Q: Which surface of the target does this binder cover? The target is a winged helix-turn-helix DNA-binding protein from an unclassified Curtobacterium, and the binder is a 65-residue minibinder. Here are the two sequences.
Target sequence: MIRRHSKKALSLTDPSNLTPSLDALASLAKLPAAKIVRYLVEHPNSYYGQIQEATEIPTASVTRYLQDLEANGIITGDLPVDARRGRSVRYSVQADYITATLERIRAELLDGE
Starting binder: QSYSLSEIERMVREFVRELVEEDSDYSREEIQGLALYFFQQMFPGVPESEARALIDQVIDRVENQ

Folding the sequences together gives this model.
């Protein structure tokens, strides 16, 4: 059964609820970032050094990708920022957030919801 | 693992040099932010104000070589 649906125009001048989802997608849409996320799916709760060693991404680059992925909620550390003193952080993937983000983008762009 | 101050300075200098010497046109503010993130992952026991001061000193030295 094929349904016609009303398209909602995506306003590029209106910083809507979709902007954080698009930023999160952009953080993932680079091969090195995807490599980091795939590693963390296979090896949850890994440290910075383990990620860098396994992915072989140069130190400055892996730092940029990790910072961006964390800032956009794709990965998270197991310690709050104020509890990281003297302790190394372990990273894990926010899988439910990724799924919800991708579905929100899909729904808005294809279904107009 | 604990690091001496000279080891910390060297590691931060190598990180900043890598950023400056790659093909990126990073502003000073961008270098500071990335270096601080790196610093906090590697040396989490150092207060942020001290990390920022060291990073600024390192950036100045790298830009003067």
């Amino acid at each position: 059964m094929i349904r016609r649906h009303s398209k909602k125009a995506l306003s590029l001048t209106d910083p809507s609820n979709l902007t954080p989802s698009l930023d999160a997608l952009a953080s993932l849409a680079k091969l090195p970032a995807a490599k980091i996320v795939r590693y963390l799916v296979e090896h949850p709760n890994s440290y910075y050094g383990q990620i860098q060693e396994a992915t072989e991404i140069p130190t400055a680059s892996v730092t940029r990708y990790l910072q961006d992925l964390e800032a956009n909620g794709i990965i998270t550390g197991d310690l709050p920022v104020d509890a990281r003193r003297g302790r190394s952080v372990r990273y894990s993937v926010q899988a439910d957030y990724i799924t919800a983000t991708l579905e929100r983008i899909r729904a808005e762009l294809l279904d107009g919801e | 693992q604990s690091y001496s101050l000279s080891e910390i300075e060297r590691m931060v200098r190598e990180f900043v040099r890598e950023l400056v010497e790659e093909d990126s046109d990073y502003s000073r503010e961008e270098i500071q932010g990335l270096a601080l993130y790196f610093f906090q992952q590697m040396f989490p026991g150092v207060p942020e104000s001290e990390a920022r001061a060291l990073i600024d000193q390192v950036i100045d030295r790298v830009e003067n070589q």

A: The site is mostly helical: Tyr48, Thr59, Ala60, Ser61, Thr63, Arg64, Leu66, Gln67 and Glu70. Beside the helices lie Tyr91 on a strand and Pro58, Val81, Arg84, Gly86, Arg87, Ser88 and Val89 in loops. It is a mixed surface, with small greasy patches among hydroxyls and positive charges. Poses and rankings here are all computed, from how a model rates the interface, and nothing is measured, so real binding remains unknown. The starting binder is the first running best, and the model places it with no certainty, so its contacts can't be listed.

Q: Take L19E in binder helix 1, Y26W in the loop after it and G33S in helix 2. None of the old residues has a contact we can rely on. Tighter or looser binding after these edits?

A: Looser, by prediction. The variant isn't placed reliably either, so contacts can't explain the drop. L19E may hurt by putting a charge where a greasy side chain was, but the three edits came together. The running best stays.

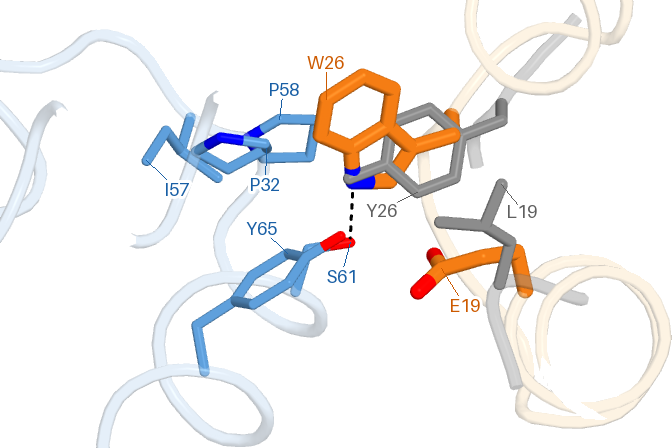
Close-up of Y26W and L19E, with old side chains gray, new ones orange and target residues Pro32, Ile57, Pro58, Ser61 and Tyr65 blue. These views use one predicted model apiece and draw its polar contacts as dashes; the text follows the consensus of the predictions, so the two can differ.

Q: Next, E18D in helix 1, F38E in helix 2 and P44E in the loop that follows, again with no dependable contacts beforehand. Would this variant bind the target better or worse than the running best?

A: Worse than the running best, the model predicts. The new side chains have no trustworthy placement. F38E swaps an aromatic ring for a charge, a plausible cause, though the edits aren't separated. The starting design is kept.

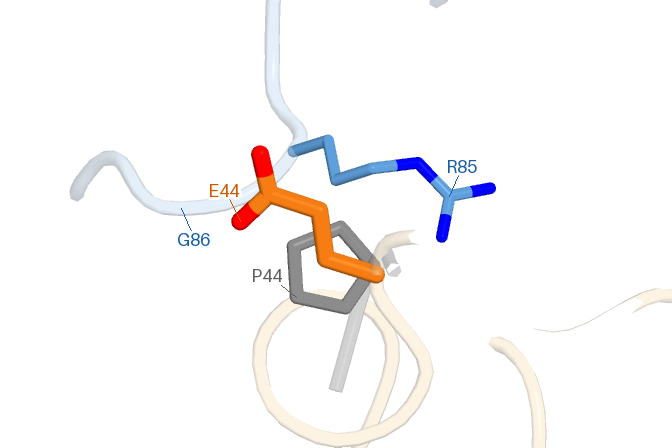
Close-up of P44E beside target residues Arg85 and Gly86.

Q: Now G33A and L34M, neighbors in helix 2, whose old contacts are equally unclear. Does this pair compromise recognition of the target?

A: No, predicted recognition is essentially unaffected. The pose is still uncertain, but both changes are chemically mild: a methyl group added, and one greasy side chain traded for another. With no gain, the running best doesn't change.

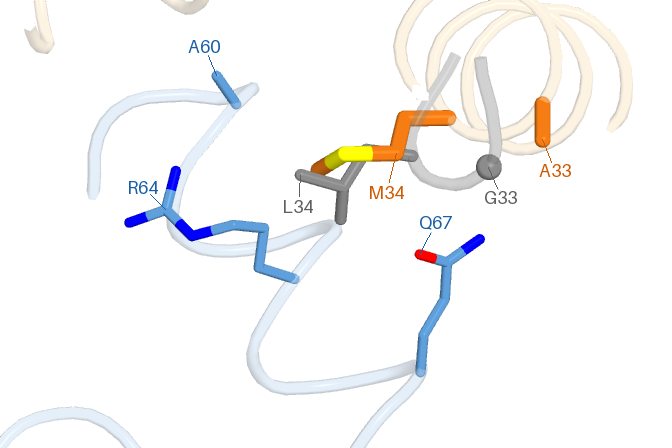
Close-up of L34M and G33A near target residues Ala60, Arg64 and Gln67.

Q: G33V and F38V, both in helix 2, also start from unresolved contacts. Weaker or stronger: the binder with these edits?

A: Weaker, according to the prediction. No reliable contacts appear. Valine is bulkier than glycine at 33 and lacks the ring at 38, and either change could be responsible. The variant is dropped.

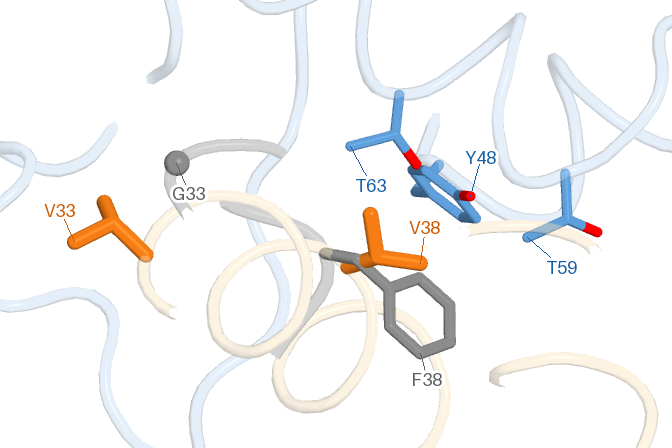
Close-up of F38V and G33V near target residues Tyr48, Thr59 and Thr63.

Q: F15I in helix 1 and Y37F in helix 2 come next, with the old contacts still unknown. Should this be considered a gain-of-binding variant?

A: No, it is predicted to lose binding. There is no dependable pose to consult. One edit removes a ring and the other only a hydroxyl, so both features may matter, but the pair can't be split. The starting design remains the reference.

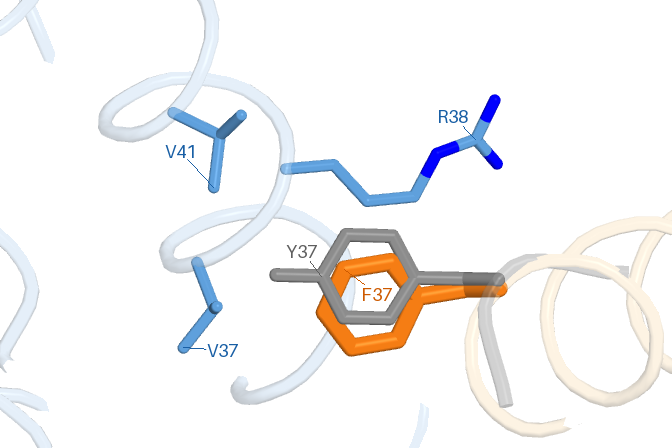
Close-up of Y37F near target residues Val37, Arg38 and Val41.

Q: Suppose the same two positions take F15Y and Y37D, again without known contacts. Tighter or looser?

A: Looser, in the model's estimate. The placement remains uncertain. Y37D loses an aromatic ring and gains a negative charge, which is the larger chemical change of the two and perhaps the more harmful. The running best holds.

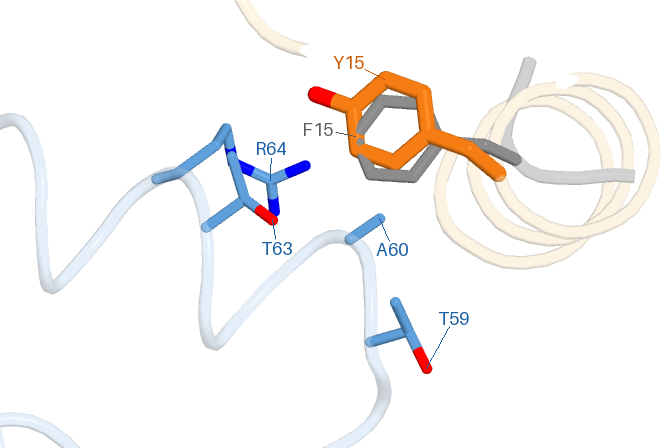
Close-up of F15Y near target residues Thr59, Ala60, Thr63 and Arg64.

Q: F15Y can also be paired with E18R, one turn along helix 1, where contacts are likewise unassigned. Better or worse than the running best?

A: Worse, by prediction, and still without a reliable pose. E18R reverses a charge on a helix facing a surface that contains arginines, so repulsion is possible. F15Y could contribute too. Nothing is carried forward.

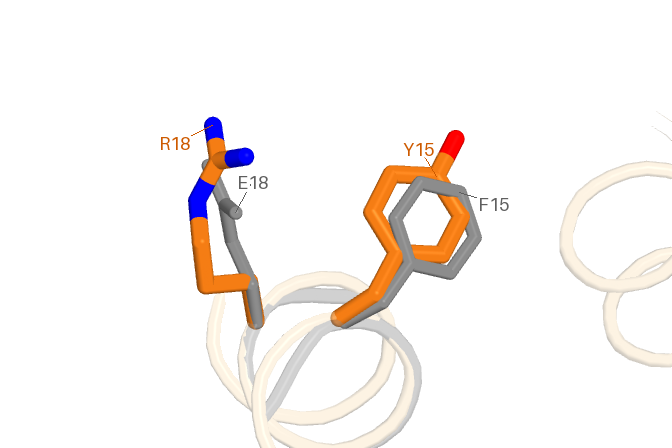
Close-up of F15Y and E18R, with no target residue close enough to be drawn.

Q: Consider Q40R and Q41N near the end of helix 2, with E48D in helix 3. The old residues have no contacts we can trust. Does this set compromise recognition?

A: No, predicted recognition improves greatly, and the binder now has a confident pose. Asn41 rests against Tyr48, hydrogen-bonds to Tyr91, and bonds to Ser88 through its own backbone. Arg40 grazes Val81, and Asp48 grazes Arg85. Asn41 makes the most contacts, so its compact polar side chain probably helps, though the edits weren't tested singly. All three are carried forward in a new running best.

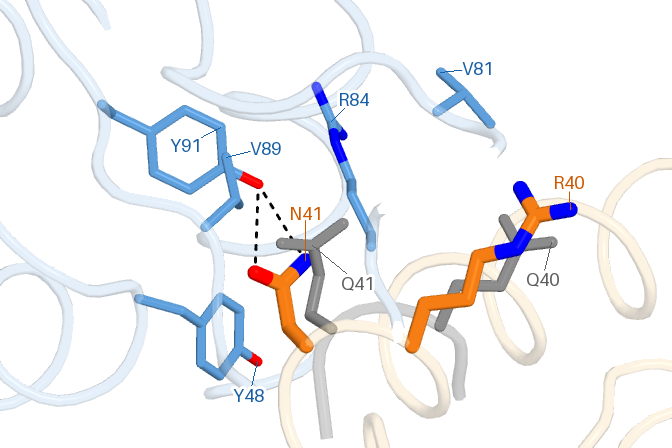
Close-up of Q41N and Q40R with target residues Tyr48, Val81, Arg84, Val89 and Tyr91.

Q: From that design, try E18Q, L19Y and E22I in helix 1. Glu18 packs against Ala60 and its side chain hydrogen-bonds to that residue's backbone. Leu19 also packs on Ala60, while Glu22 hydrogen-bonds to Ser61 and forms a salt bridge with Arg64. Weaker or stronger?

A: Much weaker, the model predicts. Gln18 keeps the packing but not the hydrogen bond, while Tyr19 gains a bond to the Ala60 backbone. Ile22 has no lasting contact. An uncharged side chain can't pair with Arg64, which is a likely part of the loss. The running best is unchanged.

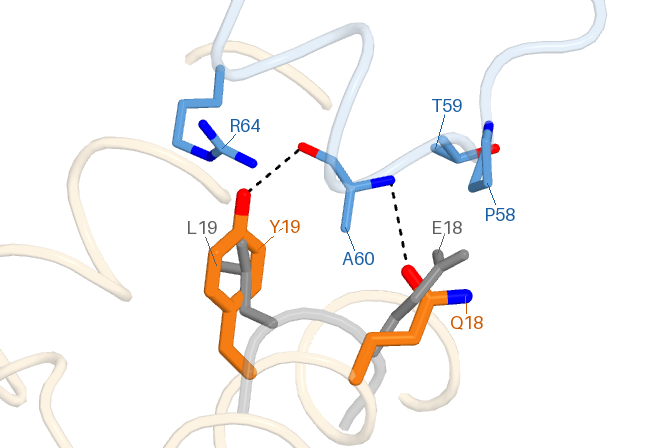
Close-up of E18Q and L19Y with target residues Pro58, Thr59, Ala60 and Arg64.

Q: E7Q sits in helix 1, where Glu7 has no lasting target contact. F38Y replaces a helix 2 phenylalanine that packs on Tyr48 and Thr59. Is this a gain-of-binding variant?

A: No, predicted binding is neutral. Tyr38 keeps both neighbors and Gln7 still meets nothing steadily. Keeping the aromatic ring probably makes F38Y tolerable. The variant isn't adopted.

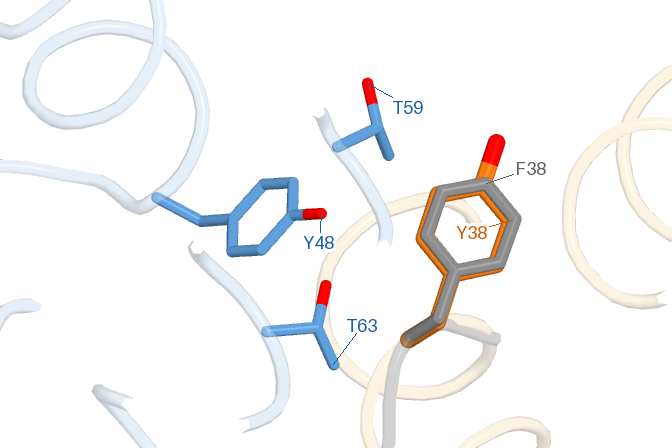
Close-up of F38Y with target residues Tyr48, Thr59 and Thr63.

Q: Three helix 1 edits now: M11R, F15L and E22M. Met11 has no steady contact, Phe15 packs on Thr59, Ala60 and Thr63, and Glu22 holds Ser61 and Arg64 as before. Tighter or looser?

A: Far looser, by prediction, and the pose shifts. Leu15 loses Thr63, and Met22 only brushes Ala60, Ser61 and Arg64. Methionine can't replace glutamate's charge, which may explain part of the fall. The earlier design stays in place.

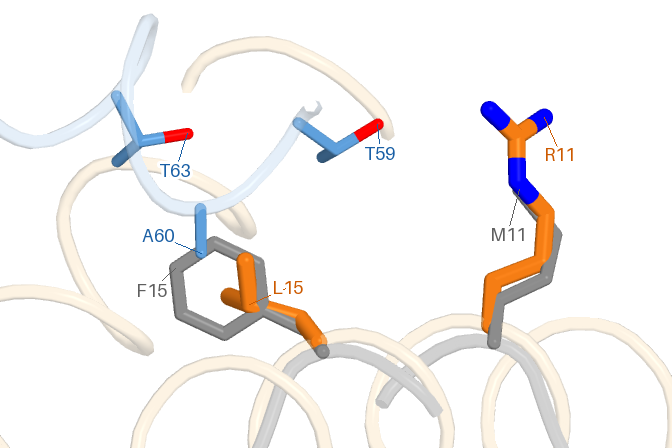
Close-up of F15L and M11R with target residues Thr59, Ala60 and Thr63.

Q: What about E18F and L19I, which alter the two helix 1 residues at Ala60, together with F38Y, at the ring over Tyr48 and Thr59? Better or worse than the running best?

A: Far worse, in the prediction. Phe18 packs on Pro58 and Ala60 but can't make the old side-chain hydrogen bond, and Ile19 only skims Ala60. Tyr38 keeps Thr59 but loses Tyr48, while Gly33 gains a backbone hydrogen bond to Gln67. Since F38Y was neutral alongside E7Q, suspicion falls on the helix 1 pair. The edits are set aside.

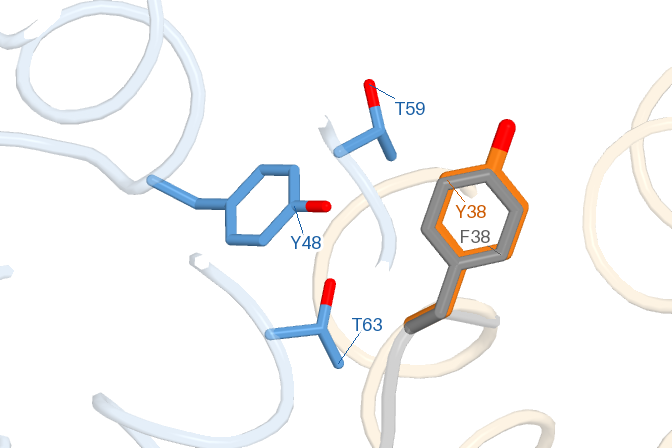
Close-up of F38Y with target residues Tyr48, Thr59 and Thr63.

Q: The same Ala60 contacts are at stake with E18N and L19A. Does this pair compromise recognition?

A: Yes, predicted recognition is badly compromised, and the confident pose disappears. Both new side chains are shorter, so they may not reach Ala60 as well. Which one matters more is unresolved, and the running best stands.

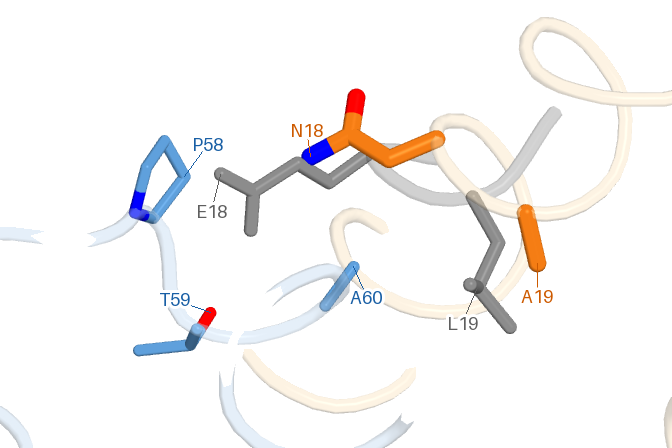
Close-up of E18N and L19A with target residues Pro58, Thr59 and Ala60.

Q: Y26E changes a loop tyrosine that hydrogen-bonds to Arg64. In helix 2, L34G changes a leucine packed on Arg64, and Y37N a tyrosine packed on Thr63, Leu66 and Gln67 with hydrogen bonds to Glu70 and Tyr91. Weaker or stronger?

A: Much weaker, as modelled, with no reliable pose left. Asparagine is polar but has no ring to cover what Tyr37 covers, a probable contributor among three edits. The variant goes no further.

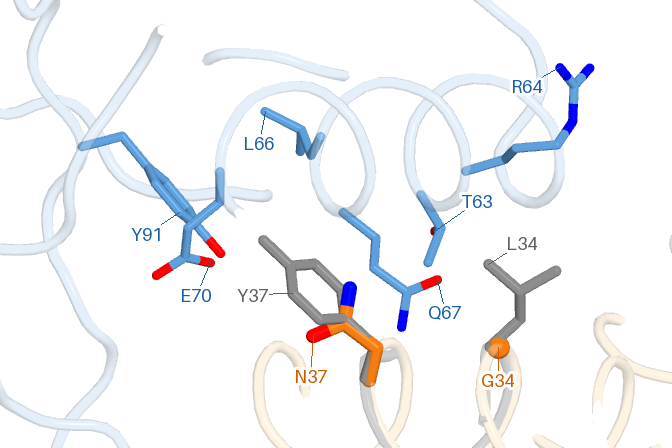
Close-up of Y37N and L34G with target residues Thr63, Arg64, Leu66, Gln67, Glu70 and Tyr91.

Q: Now R40F, N41Y and P44E. Arg40 grazes Val81, and Asn41 has its contacts with Tyr48, Ser88 and Tyr91. Pro44 packs on Arg87 and shares a backbone-to-backbone hydrogen bond with Gly86. Does this count as gain of binding?

A: No, it is predicted to lose binding heavily, and the pose is no longer dependable. Tyrosine is much larger than asparagine and may not fit at 41. The other two edits could also contribute. The running best remains.

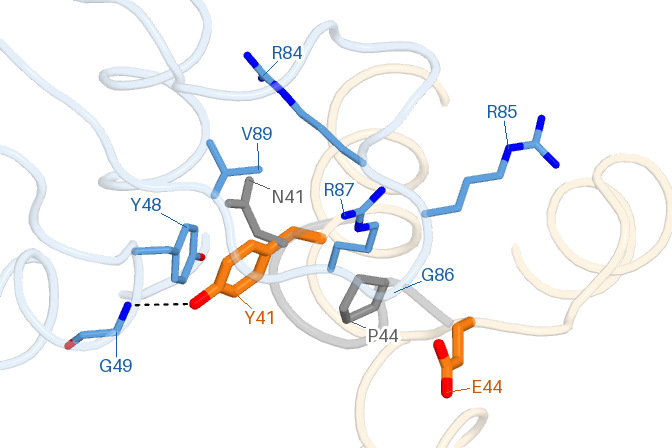
Close-up of N41Y and P44E with target residues Tyr48, Gly49, Arg84, Arg85, Gly86, Arg87 and Val89.

Q: G33S and F38Y are both in helix 2. Gly33 just reaches Gln67, and Phe38 packs on Tyr48 and Thr59. Tighter or looser?

A: Tighter, by a plain predicted margin. Ser33 hydrogen-bonds to Gln67 through both its backbone and its side chain. Tyr38 keeps its neighbors, and the unedited Leu34 now also packs on Thr63. As F38Y was neutral alongside E7Q, serine's added hydroxyl is the likelier source of the gain, though G33S wasn't tested alone here. Both edits are carried forward in a new running best.

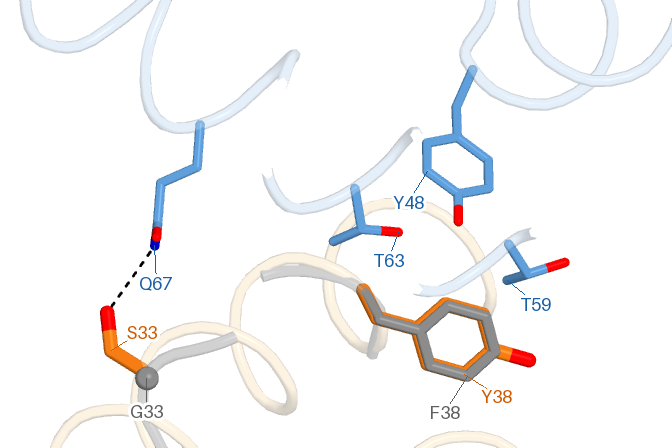
Close-up of F38Y and G33S with target residues Tyr48, Thr59, Thr63 and Gln67.

Q: On that design, take Y37Q, R40E and N41M. Tyr37 has its earlier contacts plus a side-chain hydrogen bond to the backbone of Leu66, Arg40 packs on Val81, and Asn41 is as before. Better or worse?

A: Far worse, the model predicts, and the confident pose is lost. Methionine can't offer the polar side chain that asparagine brings to Tyr91, one likely cause among three edits. The running best is retained.

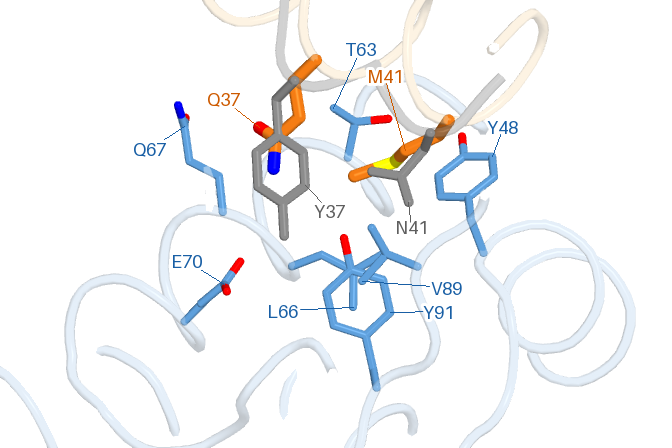
Close-up of Y37Q and N41M with target residues Tyr48, Thr63, Leu66, Gln67, Glu70, Val89 and Tyr91.

Q: F15L affects the packing on Thr59, Ala60 and Thr63, and Y26N a tyrosine that both packs on and hydrogen-bonds to Arg64. Does this pair compromise recognition?

A: Yes, severely, by prediction, and no trustworthy pose remains. Each edit removes an aromatic ring, so lost packing is a reasonable suspicion. Their shares can't be divided. The pair is rejected.

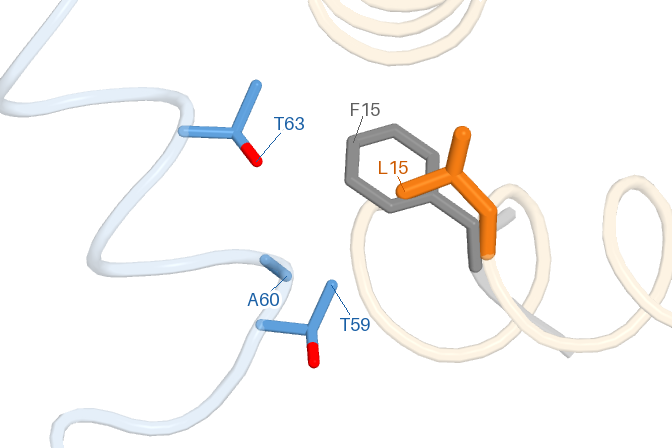
Close-up of F15L with target residues Thr59, Ala60 and Thr63.

Q: F15L can instead be joined by S24P, in the loop where Ser24 has no steady target contact. Weaker or stronger?

A: Much weaker, in the computed ranking, again without a dependable pose. Leucine lacks phenylalanine's ring, but proline could also disturb the loop, so the cause stays open. The running best is unchanged.

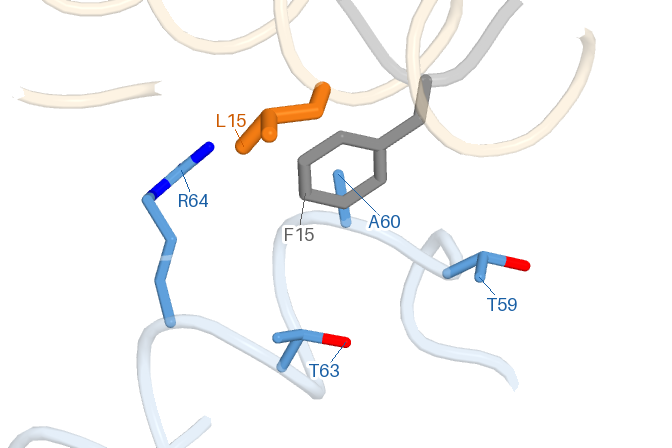
Close-up of F15L with target residues Thr59, Ala60, Thr63 and Arg64.

Q: Which design is the overall best?

A: It is the one carrying Q40R, Q41N, E48D, G33S and F38Y, predicted to bind far better than the starting binder.
Final binder: QSYSLSEIERMVREFVRELVEEDSDYSREEIQSLALYYFRNMFPGVPDSEARALIDQVIDRVENQ

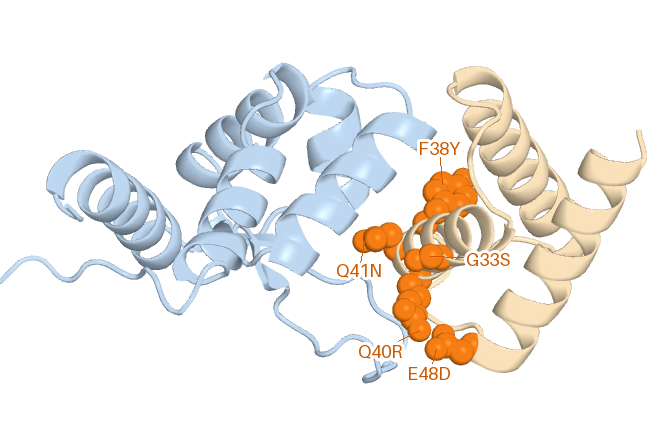
The whole final complex, with the target pale blue, the binder pale orange and the side chains that differ from the start shown as orange spheres.

Q: So what does this target want from a binder?

A: The predictions favor two helices and their loops working together. On helix 1, they favor Phe15 over Thr59, Ala60 and Thr63, and Glu18 and Leu19 at Ala60. Every substitution tried at these three positions came in a losing variant, even the conservative ones. Glu22 should stay acidic to pair with Arg64, as both greasy replacements went with large losses. Tyr26 also serves Arg64, with a ring and a hydrogen bond.

On helix 2, position 33 appears to suit something small, with serine favored for its bonds to Gln67 and valine best avoided. Leu34 adds greasy packing; methionine there looked harmless, but only before the pose was clear. Tyr37 seems to need both ring and hydroxyl, while position 38 accepts phenylalanine or tyrosine but not, it seems, valine or glutamate. Asn41 should stay compact and polar, with Arg40 beside Val81 and Pro44 against Gly86, Arg87 and Ser88.

What to avoid is losing rings at 15, 26 and 37, losing the charge at 22, or putting bulky or greasy side chains at 41. Most of these lessons come from edits made together, so they are leads to test one at a time.